Side-chain replacements in a minibinder against the SQS1 R3H domain

A site made of strands and loops asks a helical binder to do several things at once: satisfy exposed backbone groups, cover nonpolar side chains and accommodate charges of both signs. The R3H domain of protein SQS1 from Candida albicans presents such a surface. All structures and effects on binding described here are computed estimates, not measurements.

Target sequence: SLHIKDIKSEFDQLLKDESRQSMSFPTLDTHGHKTIKNLADCYHMSVIKSGKQGIRKYLKIVKNK

Starting binder: NNEEDEGEDERSPEMNRIYELLYRDAMRVLRRLARRYGLKSKNEIRDSVFMVLDAIPLRELRRIGHMPSQRARERALERAARAWFAANQ

This is the structural model for those sequences.
Amino acid sequence: SLHIKDIKSEFDQLLKDESRQSMSFPTLDTHGHKTIKNLADCYHMSVIKSGKQGIRKYLKIVKNK
Amino acid sequence: NNEEDEGEDERSPEMNRIYELLYRDAMRVLRRLARRYGLKSKNEIRDSVFMVLDAIPLRELRRIGHMPSQRARERALERAARAWFAANQ
């Protein structure tokens, strides 16, 4: 399972990697989703639900242009 | 009552459980393949798992999820992963 400091570390990694525009997290509980949404706001990134129709979507974090 | 198929994924609890199971299996598979495909971080491995699973049709995800063993599921997922990387290199 994902821990809050591990999630923040992944945001730091994405921010530093100029070759990547996005990353993904699995479906989390309500608190996990709020944590990701709060961190995305802090890093000025967007949160998008992604995935196949008929399956619970995962979260995709995308750098703002 | 299938008019909301596009809106929410909660209409298929079985498929959500299968997806969570296959996510764990695929993480193991992609971790093993990481060096082969230049995946240098946990972040990149997880991202590849989502890309691979997205490329698998729902019927195939269901079929793999009902396989009798973790080893069988992982072999099927590895085949799918190799196909995805071959198509996206």
């Amino acid at each position: 399972s994902l821990h809050i400091k591990d999630i923040k570390s992944e945001f730091d990694q994405l921010l530093k990697d100029e070759s990547r525009q996005s990353m993904s997290f699995p479906t989390l509980d309500t608190h996990g989703h709020k944590t990701i949404k709060n961190l995305a706001d802090c890093y000025h990134m967007s949160v998008i639900k992604s995935g196949k129709q008929g399956i619970r979507k995962y979260l995709k974090i995308v750098k703002n242009k | 009552n299938n008019e909301e198929d596009e809106g929410e994924d909660e209409r298929s609890p079985e498929m959500n459980r299968i997806y969570e199971l296959l996510y764990r299996d695929a993480m193991r598979v992609l971790r093993r393949l990481a060096r082969r495909y230049g995946l240098k971080s946990k972040n990149e491995i997880r991202d590849s798992v989502f890309m691979v699973l997205d490329a698998i049709p729902l019927r195939e995800l269901r079929r793999i999820g009902h396989m009798p063993s973790q080893r069988a599921r992982e072999r099927a997922l590895e085949r799918a992963a190799r196909a995805w990387f071959a198509a996206n290199q």

Each mutant is built on the best design so far, called the reference, and compared with it. Residues of SQS1 are marked as the target's, and all others belong to the binder.

1. The replacement p.Leu53Pro alters a helix 3 leucine that only grazes target Lys52. With it, the predicted association with the target deteriorates, and the starting design remains the reference. The mutant cannot be placed reliably on the target. Proline lacks an amide hydrogen and restricts the backbone, so it may distort this end of the helix.

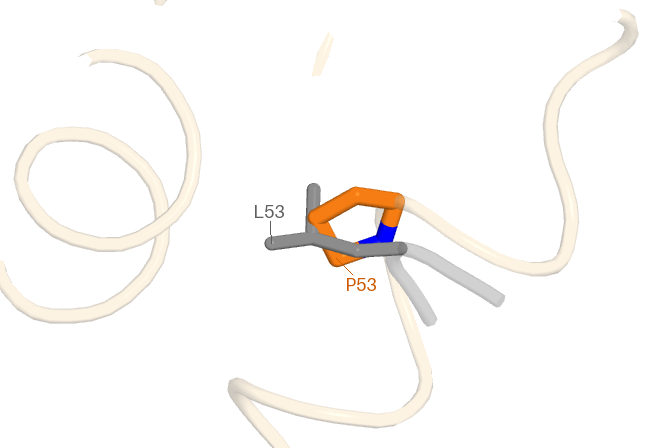
Close-up of p.Leu53Pro with the old binder laid onto the new pose, the old side chain gray and the new one orange; target residues, blue when shown, are too distant to be drawn. Here and below, any dashes link polar atoms that lie close in one sampled model; the text counts only contacts that most of the models share.

2. In p.Asp9Glu + p.Leu53Asp + p.Leu58Met, Asp9 of helix 1 starts out brushing target residues Gly54 to Lys57, Leu53 grazes target Lys52, and Leu58 of helix 4 rests on target Lys52 and Ile55. The predicted change in binding is a decrease, so the reference stays. No dependable pose emerges. Losing Leu53 is again a possible cause, but the three effects cannot be separated.

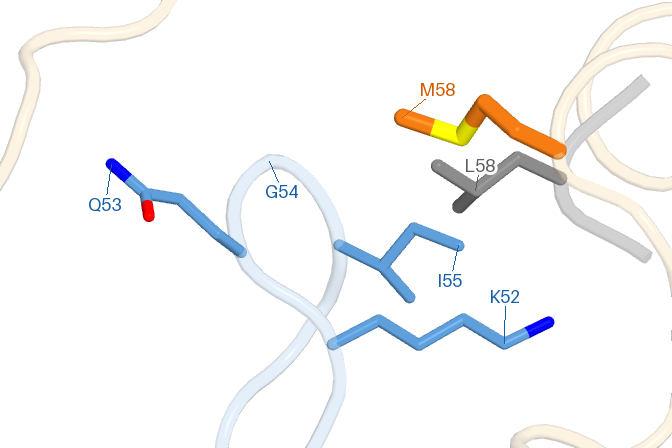
Close-up of p.Leu58Met with target Lys52, Gln53, Gly54 and Ile55.

3. The replacement p.Tyr23Ile removes a helix 2 ring that lies against target Pro26. Set against the reference, its computed binding is slightly superior, and it becomes the new reference. Ile23 makes no lasting contact with the target, so the contacts do not explain this small gain.

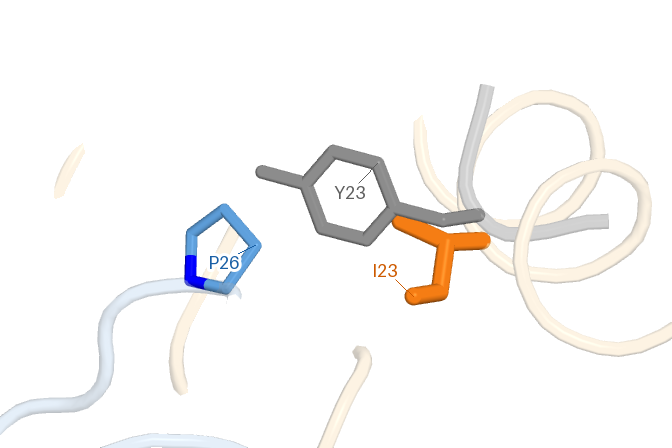
Close-up of p.Tyr23Ile with target Pro26.

4. The pair p.Tyr19Trp + p.Asn43Asp changes two helices. Tyr19 in helix 2 leans on target Ile55, while Asn43 in helix 3 hydrogen-bonds to target Glu10 and Arg20 and touches target Met23. Predicted binding is greatly diminished, and neither replacement is kept. No reliable complex is modelled. Aspartate may be repelled by target Glu10, tryptophan may be too bulky, or both.

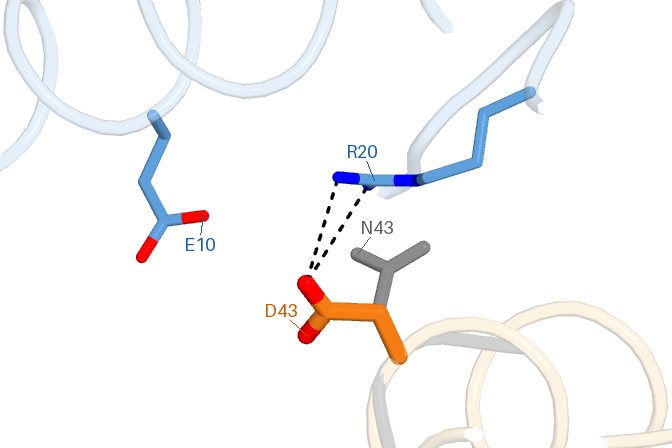
Close-up of p.Asn43Asp with target Glu10 and Arg20, the old binder laid onto the new pose.

5. Mutant p.Ile23Tyr + p.Asn43Ser + p.Phe50Leu restores tyrosine in place of the noncontacting Ile23, shortens the hydrogen-bonding Asn43, and replaces a helix 3 ring that covers target Ser24, Phe25, Pro26 and Tyr58. The binder's predicted hold is stronger, and all three replacements carry forward. Tyr23 meets target Pro26 again, Ser43 keeps contact with target Arg20 and Met23, and Leu50 covers target Ser24 and Tyr58. Nearby, Arg46 reaches target Pro26, and Asp47 trades a hydrogen bond to target Ser24 for a salt bridge with target Arg20. Smaller side chains may let helix 3 settle better, though no single replacement can take the credit.

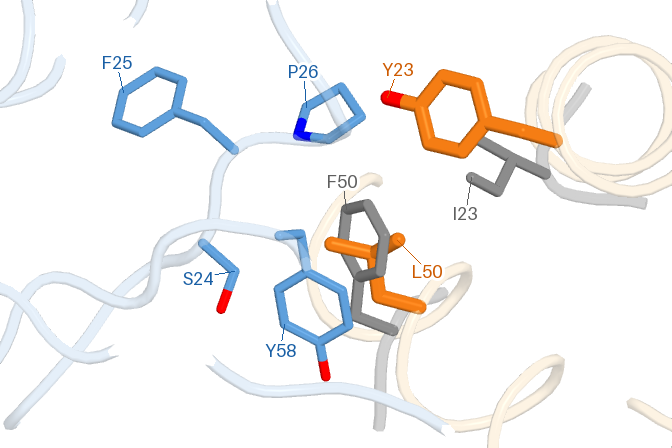
Close-up of p.Phe50Leu and p.Ile23Tyr with target Ser24, Phe25, Pro26 and Tyr58.

6. The replacement p.Pro57Gln lies in the loop after helix 3, where proline skims target Lys52. The modelled association seems to hold steady, and the reference is retained. Glutamine makes the same marginal contact, suggesting that this side chain contributes little to the interface.

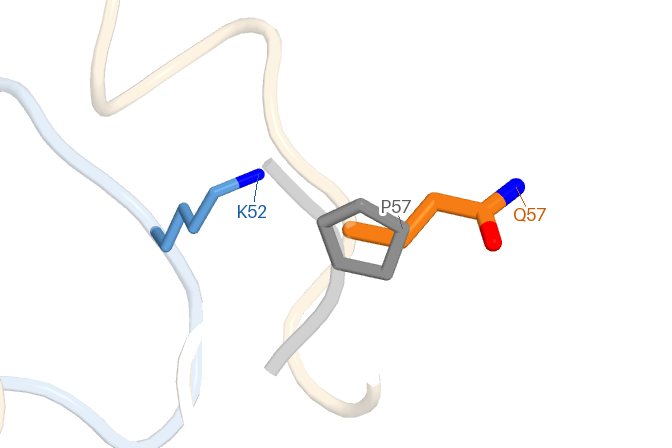
Close-up of p.Pro57Gln with target Lys52.

7. In p.Lys42Arg, the original helix 3 lysine only just reaches target Glu10. The computed change in binding is negligible, so Lys42 stays. Arginine preserves the charge and the faint contact without forming a salt bridge, which probably accounts for the similar result.

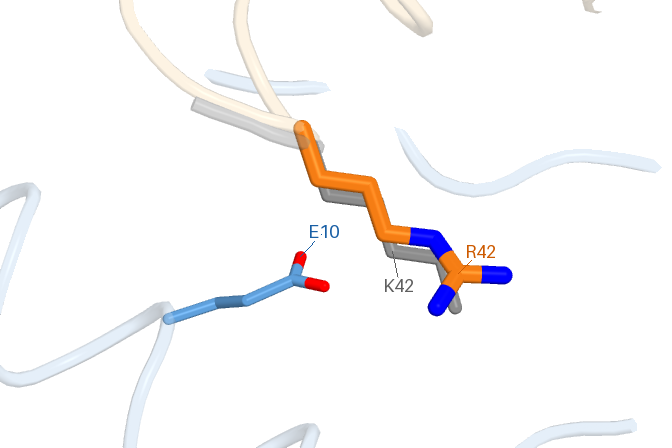
Close-up of p.Lys42Arg with target Glu10.

8. The pair p.Glu44Met + p.Asp54Asn removes two negative charges from helix 3. Glu44 lies against target Arg20, and Asp54 hydrogen-bonds to target Tyr58 and, through its backbone, to target Lys52. Compared with the reference, predicted binding is superior, and both replacements are adopted. Met44 still rests on target Arg20. Asn54 leaves target Tyr58, touches target Gly51 and adds a hydrogen bond to the backbone of target Lys52, while Glu20 gains a salt bridge with target Arg56. An amide can donate hydrogen bonds where a carboxylate cannot, a plausible advantage, although Met44 may also contribute.

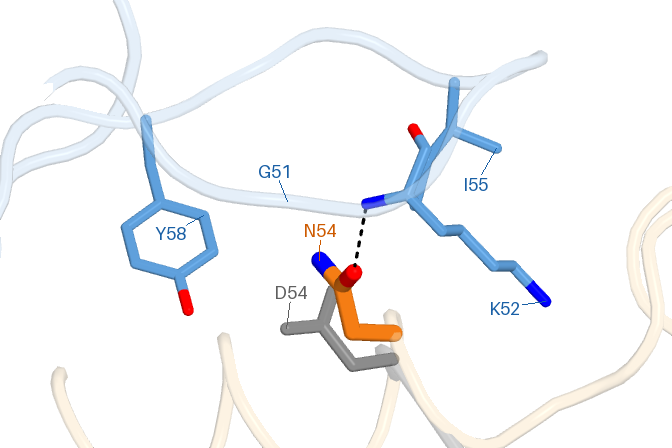
Close-up of p.Asp54Asn with target Gly51, Lys52, Ile55 and Tyr58.

9. Mutant p.Arg11Tyr + p.Leu58Lys replaces a helix 1 arginine that brushes target Arg56 and a leucine now seated on target Gly54 and Ile55. Predicted binding is preserved, and the reference stands. Tyr11 lies against target Ile55 and Arg56, but Lys58 scarcely reaches target Gly54, and Asn54 loses its hydrogen bonds to target Lys52. Gains and losses may cancel.

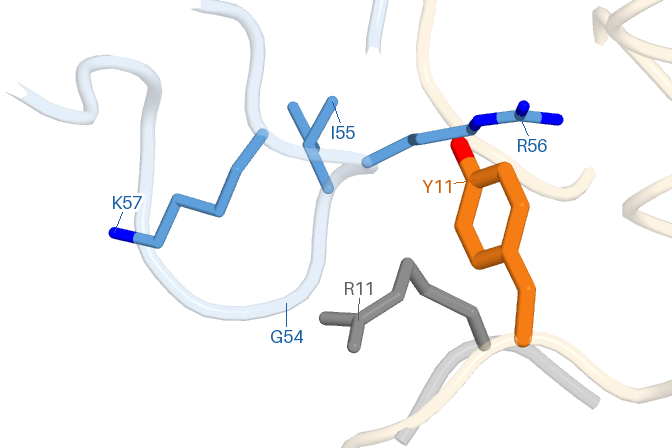
Close-up of p.Arg11Tyr with target Gly54, Ile55, Arg56 and Lys57.

10. The replacement p.Asp25Glu lengthens an acidic side chain in helix 2 that has no persistent target contact. The binder's computed hold is weaker, so Asp25 stays. Glu25 has no stable partner on the target either. Helix 1 gains contacts and Ile56 loses its backbone hydrogen bond to target Lys52, but nothing at position 25 itself explains the decline.

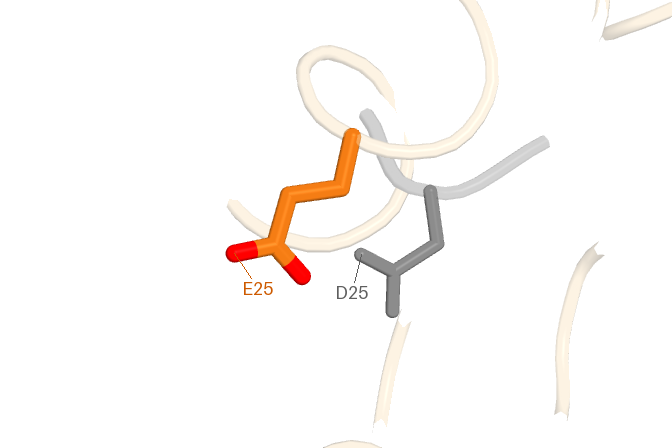
Close-up of p.Asp25Glu, with no target residue near enough to be drawn.

11. In p.Tyr23Trp, a larger ring replaces the tyrosine resting on target Pro26. The predicted association deteriorates sharply, and tyrosine is retained. The mutant has no trustworthy pose. Since both isoleucine and tyrosine are accommodated here, the indole probably exceeds the available room.

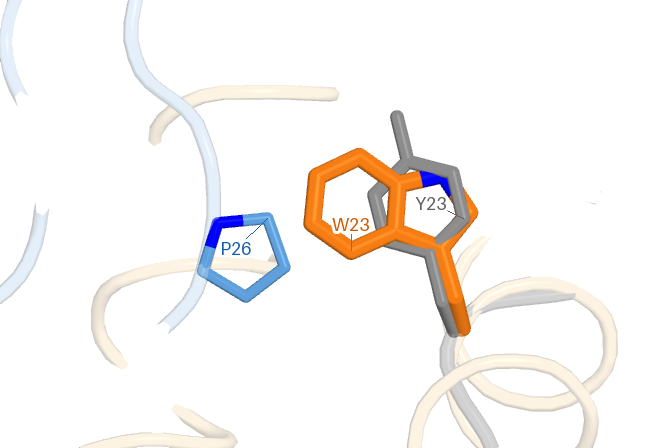
Close-up of p.Tyr23Trp with target Pro26, the old binder laid onto the new pose.

12. The replacement p.Arg11Asp reverses the charge of a side chain that lightly touches target Arg56. The expected change in binding is a decrease, and the mutant is set aside. Asp11 makes no steady target contact, although Asp5 and Glu8 find new partners. A negative charge near a basic target loop is apparently not enough to secure an interaction.

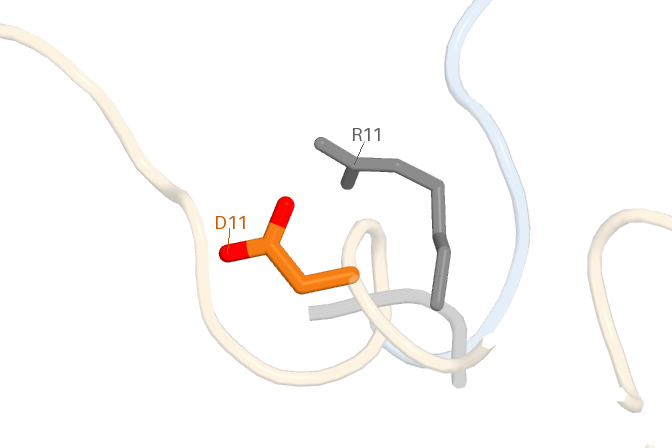
Close-up of p.Arg11Asp, the old binder laid onto the new pose, with no target residue near enough to be drawn.

13. With p.Arg11Asn, the same arginine at the fringe of target Arg56 becomes a neutral amide. Against the reference, modelled binding is superior, and Asn11 carries forward. It fits against target Gly54 and Ile55 and hydrogen-bonds to the latter's backbone. Aspartate is almost the same size, so the contrast suggests that neutrality or the ability to donate a hydrogen bond matters here.

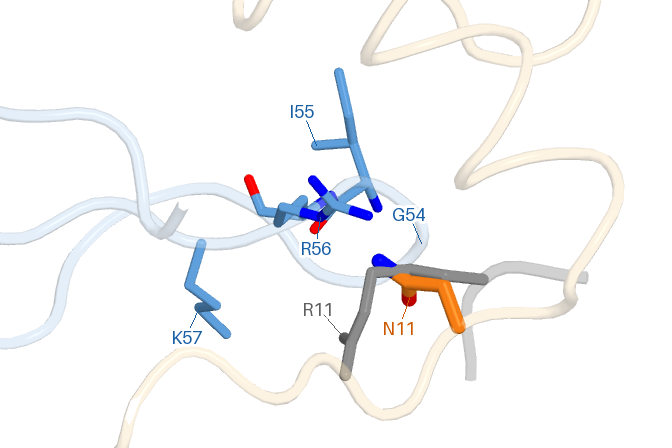
Close-up of p.Arg11Asn with target Gly54, Ile55, Arg56 and Lys57.

14. Mutant p.Ser41Leu + p.Ser43Phe + p.Arg46Tyr alters a polar cluster around the start of helix 3. Loop residue Ser41 skims target Gln13 and Arg20, and Ser43 hydrogen-bonds to target Arg20. Arg46 forms a salt bridge with target Glu10, bonds to the backbone of target Ser24 and lies along target Phe25 and Pro26. Predicted binding is severely diminished, and the reference stays. No convincing pose remains. Losing the Arg46 network is a likely cause, though added bulk at the other two positions could also matter.

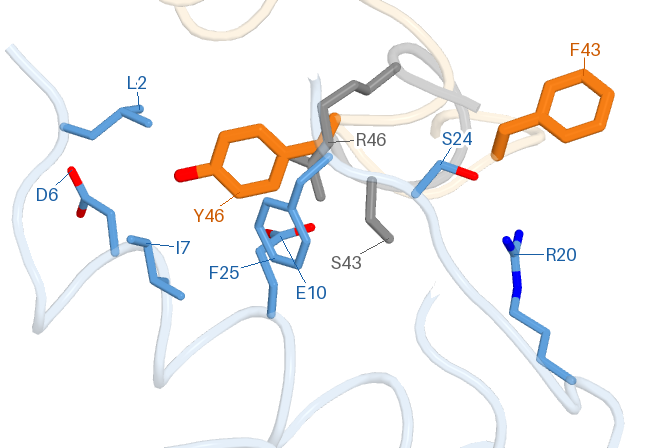
Close-up of p.Arg46Tyr and p.Ser43Phe with target residues including Glu10, Arg20, Ser24 and Phe25.

15. In p.Asn16Arg + p.Tyr19Phe + p.Met44Gln, Asn16 of helix 2 initially touches target Arg56, Tyr19 covers target Ile55 and Arg56, and Met44 rests on target Arg20. The predicted hold is essentially unchanged, and none is kept. The pose shifts: Arg16 meets target Ile55, Phe19 adds target Leu28, and Gln44 stays on target Arg20. Losses elsewhere, including the salt bridge from Glu20 to target Arg56, may offset the new contacts.

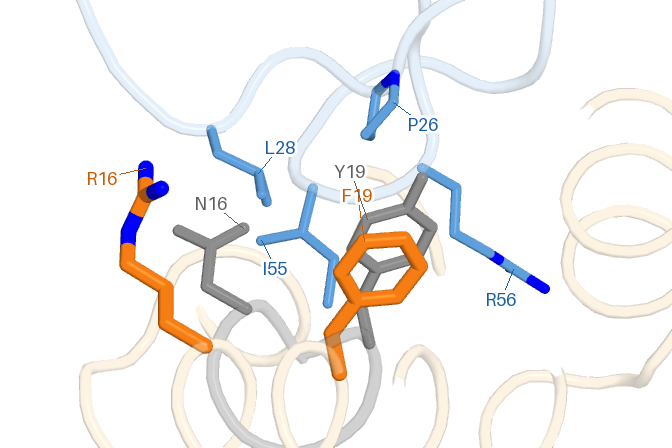
Close-up of p.Tyr19Phe and p.Asn16Arg with target Pro26, Leu28, Ile55 and Arg56.

16. The pair p.Asp5Glu + p.Asn16Arg changes a helix 1 residue with no regular target contact and the asparagine lying against target Arg56. The predicted association improves, making this the reference. Glu5 remains unengaged, and Arg16 meets target Ile55 as the pose again shifts. Target Arg56 exchanges its salt bridge with binder Glu20 for one with binder Glu10, and bonds to the backbone of binder Leu53. Arg16 is common to both shifted mutants and may drive the movement, but its share of the gain is not isolated.

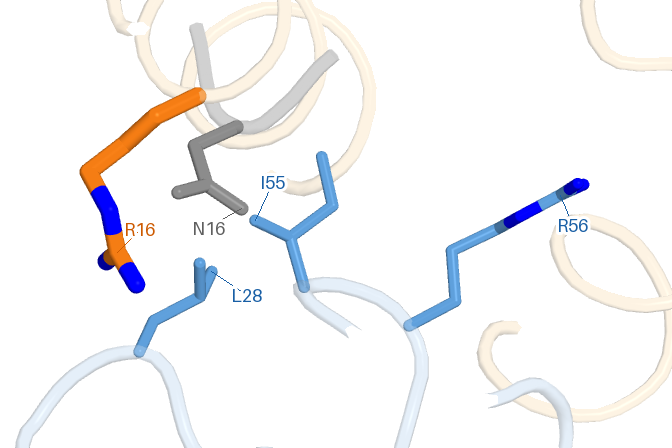
Close-up of p.Asn16Arg with target Leu28, Ile55 and Arg56.

17. The replacement p.Glu10Gly removes the helix 1 side chain that now pairs with target Arg56. No appreciable change in binding is predicted, and binder Glu10 stays. Gly10 merely brushes target Ile55, while Glu5 takes over the salt bridge. The acidic residues of this helix seem able to stand in for one another.

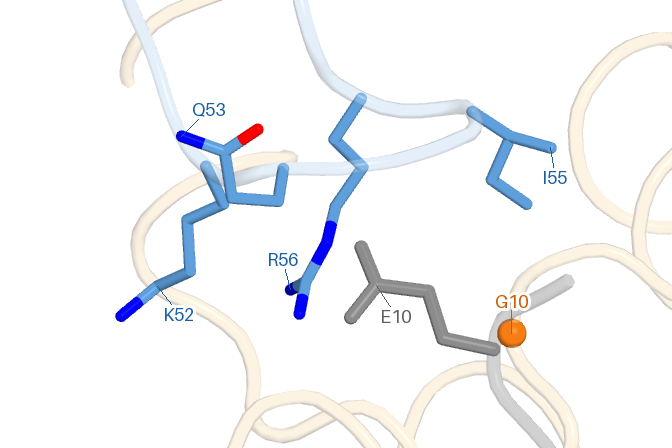
Close-up of p.Glu10Gly with target Lys52, Gln53, Ile55 and Arg56.

18. In p.Asn54Val, the outgoing amide hydrogen-bonds to the backbone of target Lys52 and Arg56. Set beside the reference, computed binding is far inferior, so Asn54 remains. The binder can no longer be positioned with confidence. Valine's side chain cannot form those bonds, and its branching suits a helix poorly. Either could explain the loss.

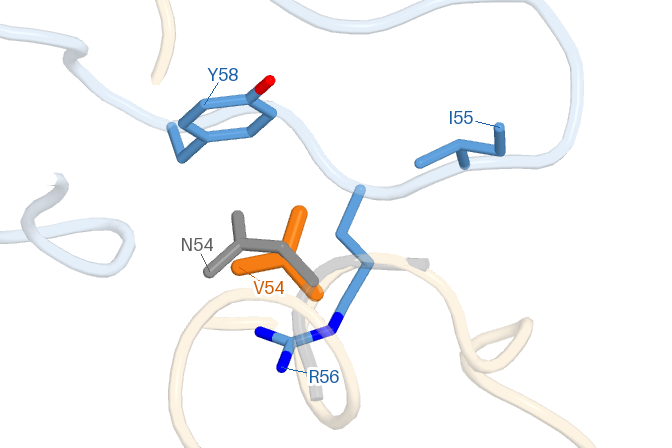
Close-up of p.Asn54Val with target Ile55, Arg56 and Tyr58, the old binder laid onto the new pose.

19. Mutant p.Glu10Asp + p.Lys42Phe shortens the binder's salt-bridge partner for target Arg56 and replaces the lysine that skims target Glu10. Predicted binding is preserved, and the reference is unchanged. Asp10 only grazes target residues Gln53 to Arg56, and Phe42 remains peripheral. A new salt bridge between Glu4 and target Lys52 may compensate for the lost one.

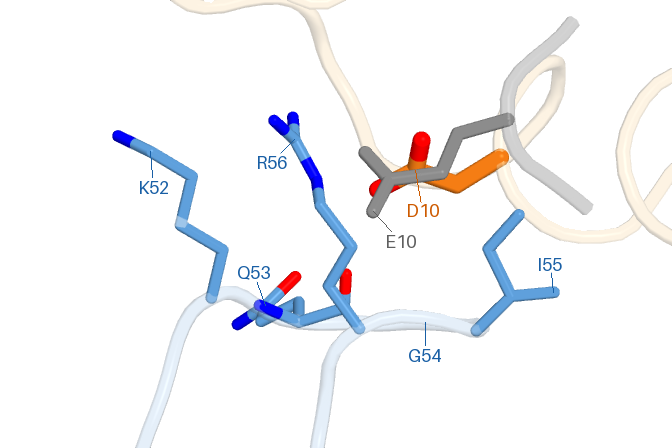
Close-up of p.Glu10Asp with target Lys52, Gln53, Gly54, Ile55 and Arg56.

The best design overall is mutant 16, which differs from the start by p.Asp5Glu + p.Arg11Asn + p.Asn16Arg + p.Asn43Ser + p.Glu44Met + p.Phe50Leu + p.Asp54Asn. It is predicted to bind far better than the starting design, and its interface is modelled with confidence.

Final binder: NNEEEEGEDENSPEMRRIYELLYRDAMRVLRRLARRYGLKSKSMIRDSVLMVLNAIPLRELRRIGHMPSQRARERALERAARAWFAANQ

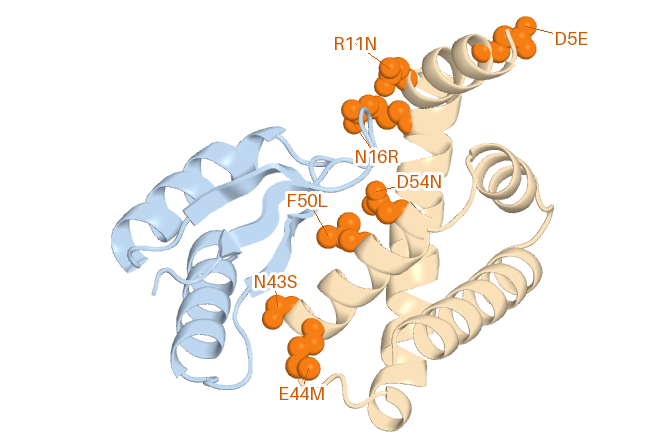
The whole final complex, with the target pale blue, the binder pale orange and the side chains that differ from the start shown as orange spheres.

For this target, the predictions favor an interface centred on helix 3. At one end, a small polar Ser43 and an acidic Asp47 engage target Arg20, while Arg46 links target Glu10 to the backbone of target Ser24. In the middle, a moderately sized hydrophobic residue, Leu50, covers target Ser24, Phe25, Pro26 and Tyr58. At the other end, the Asn54 amide bonds to the backbone of target Lys52 and Arg56, and the backbones of binder Leu53 and Ile56 also engage target Arg56. Several of these side chains were changed only in combination, so their individual importance is inferred.

Helix 2 adds packing through Arg16, Tyr19 and Tyr23 across target Pro26, Leu28, Ile55 and Arg56, although isoleucine also serves at position 23. Asparagine is favored at position 11, even though its contact with target Ile55 loosens in the final pose. Binder positions 10, 42 and 57 appear tolerant. The predictions disfavor tryptophan at 23, proline at 53, valine at 54, aspartate at 11 and glutamate at 25, along with combinations that put an acid or a large ring at 43 or give up Arg46.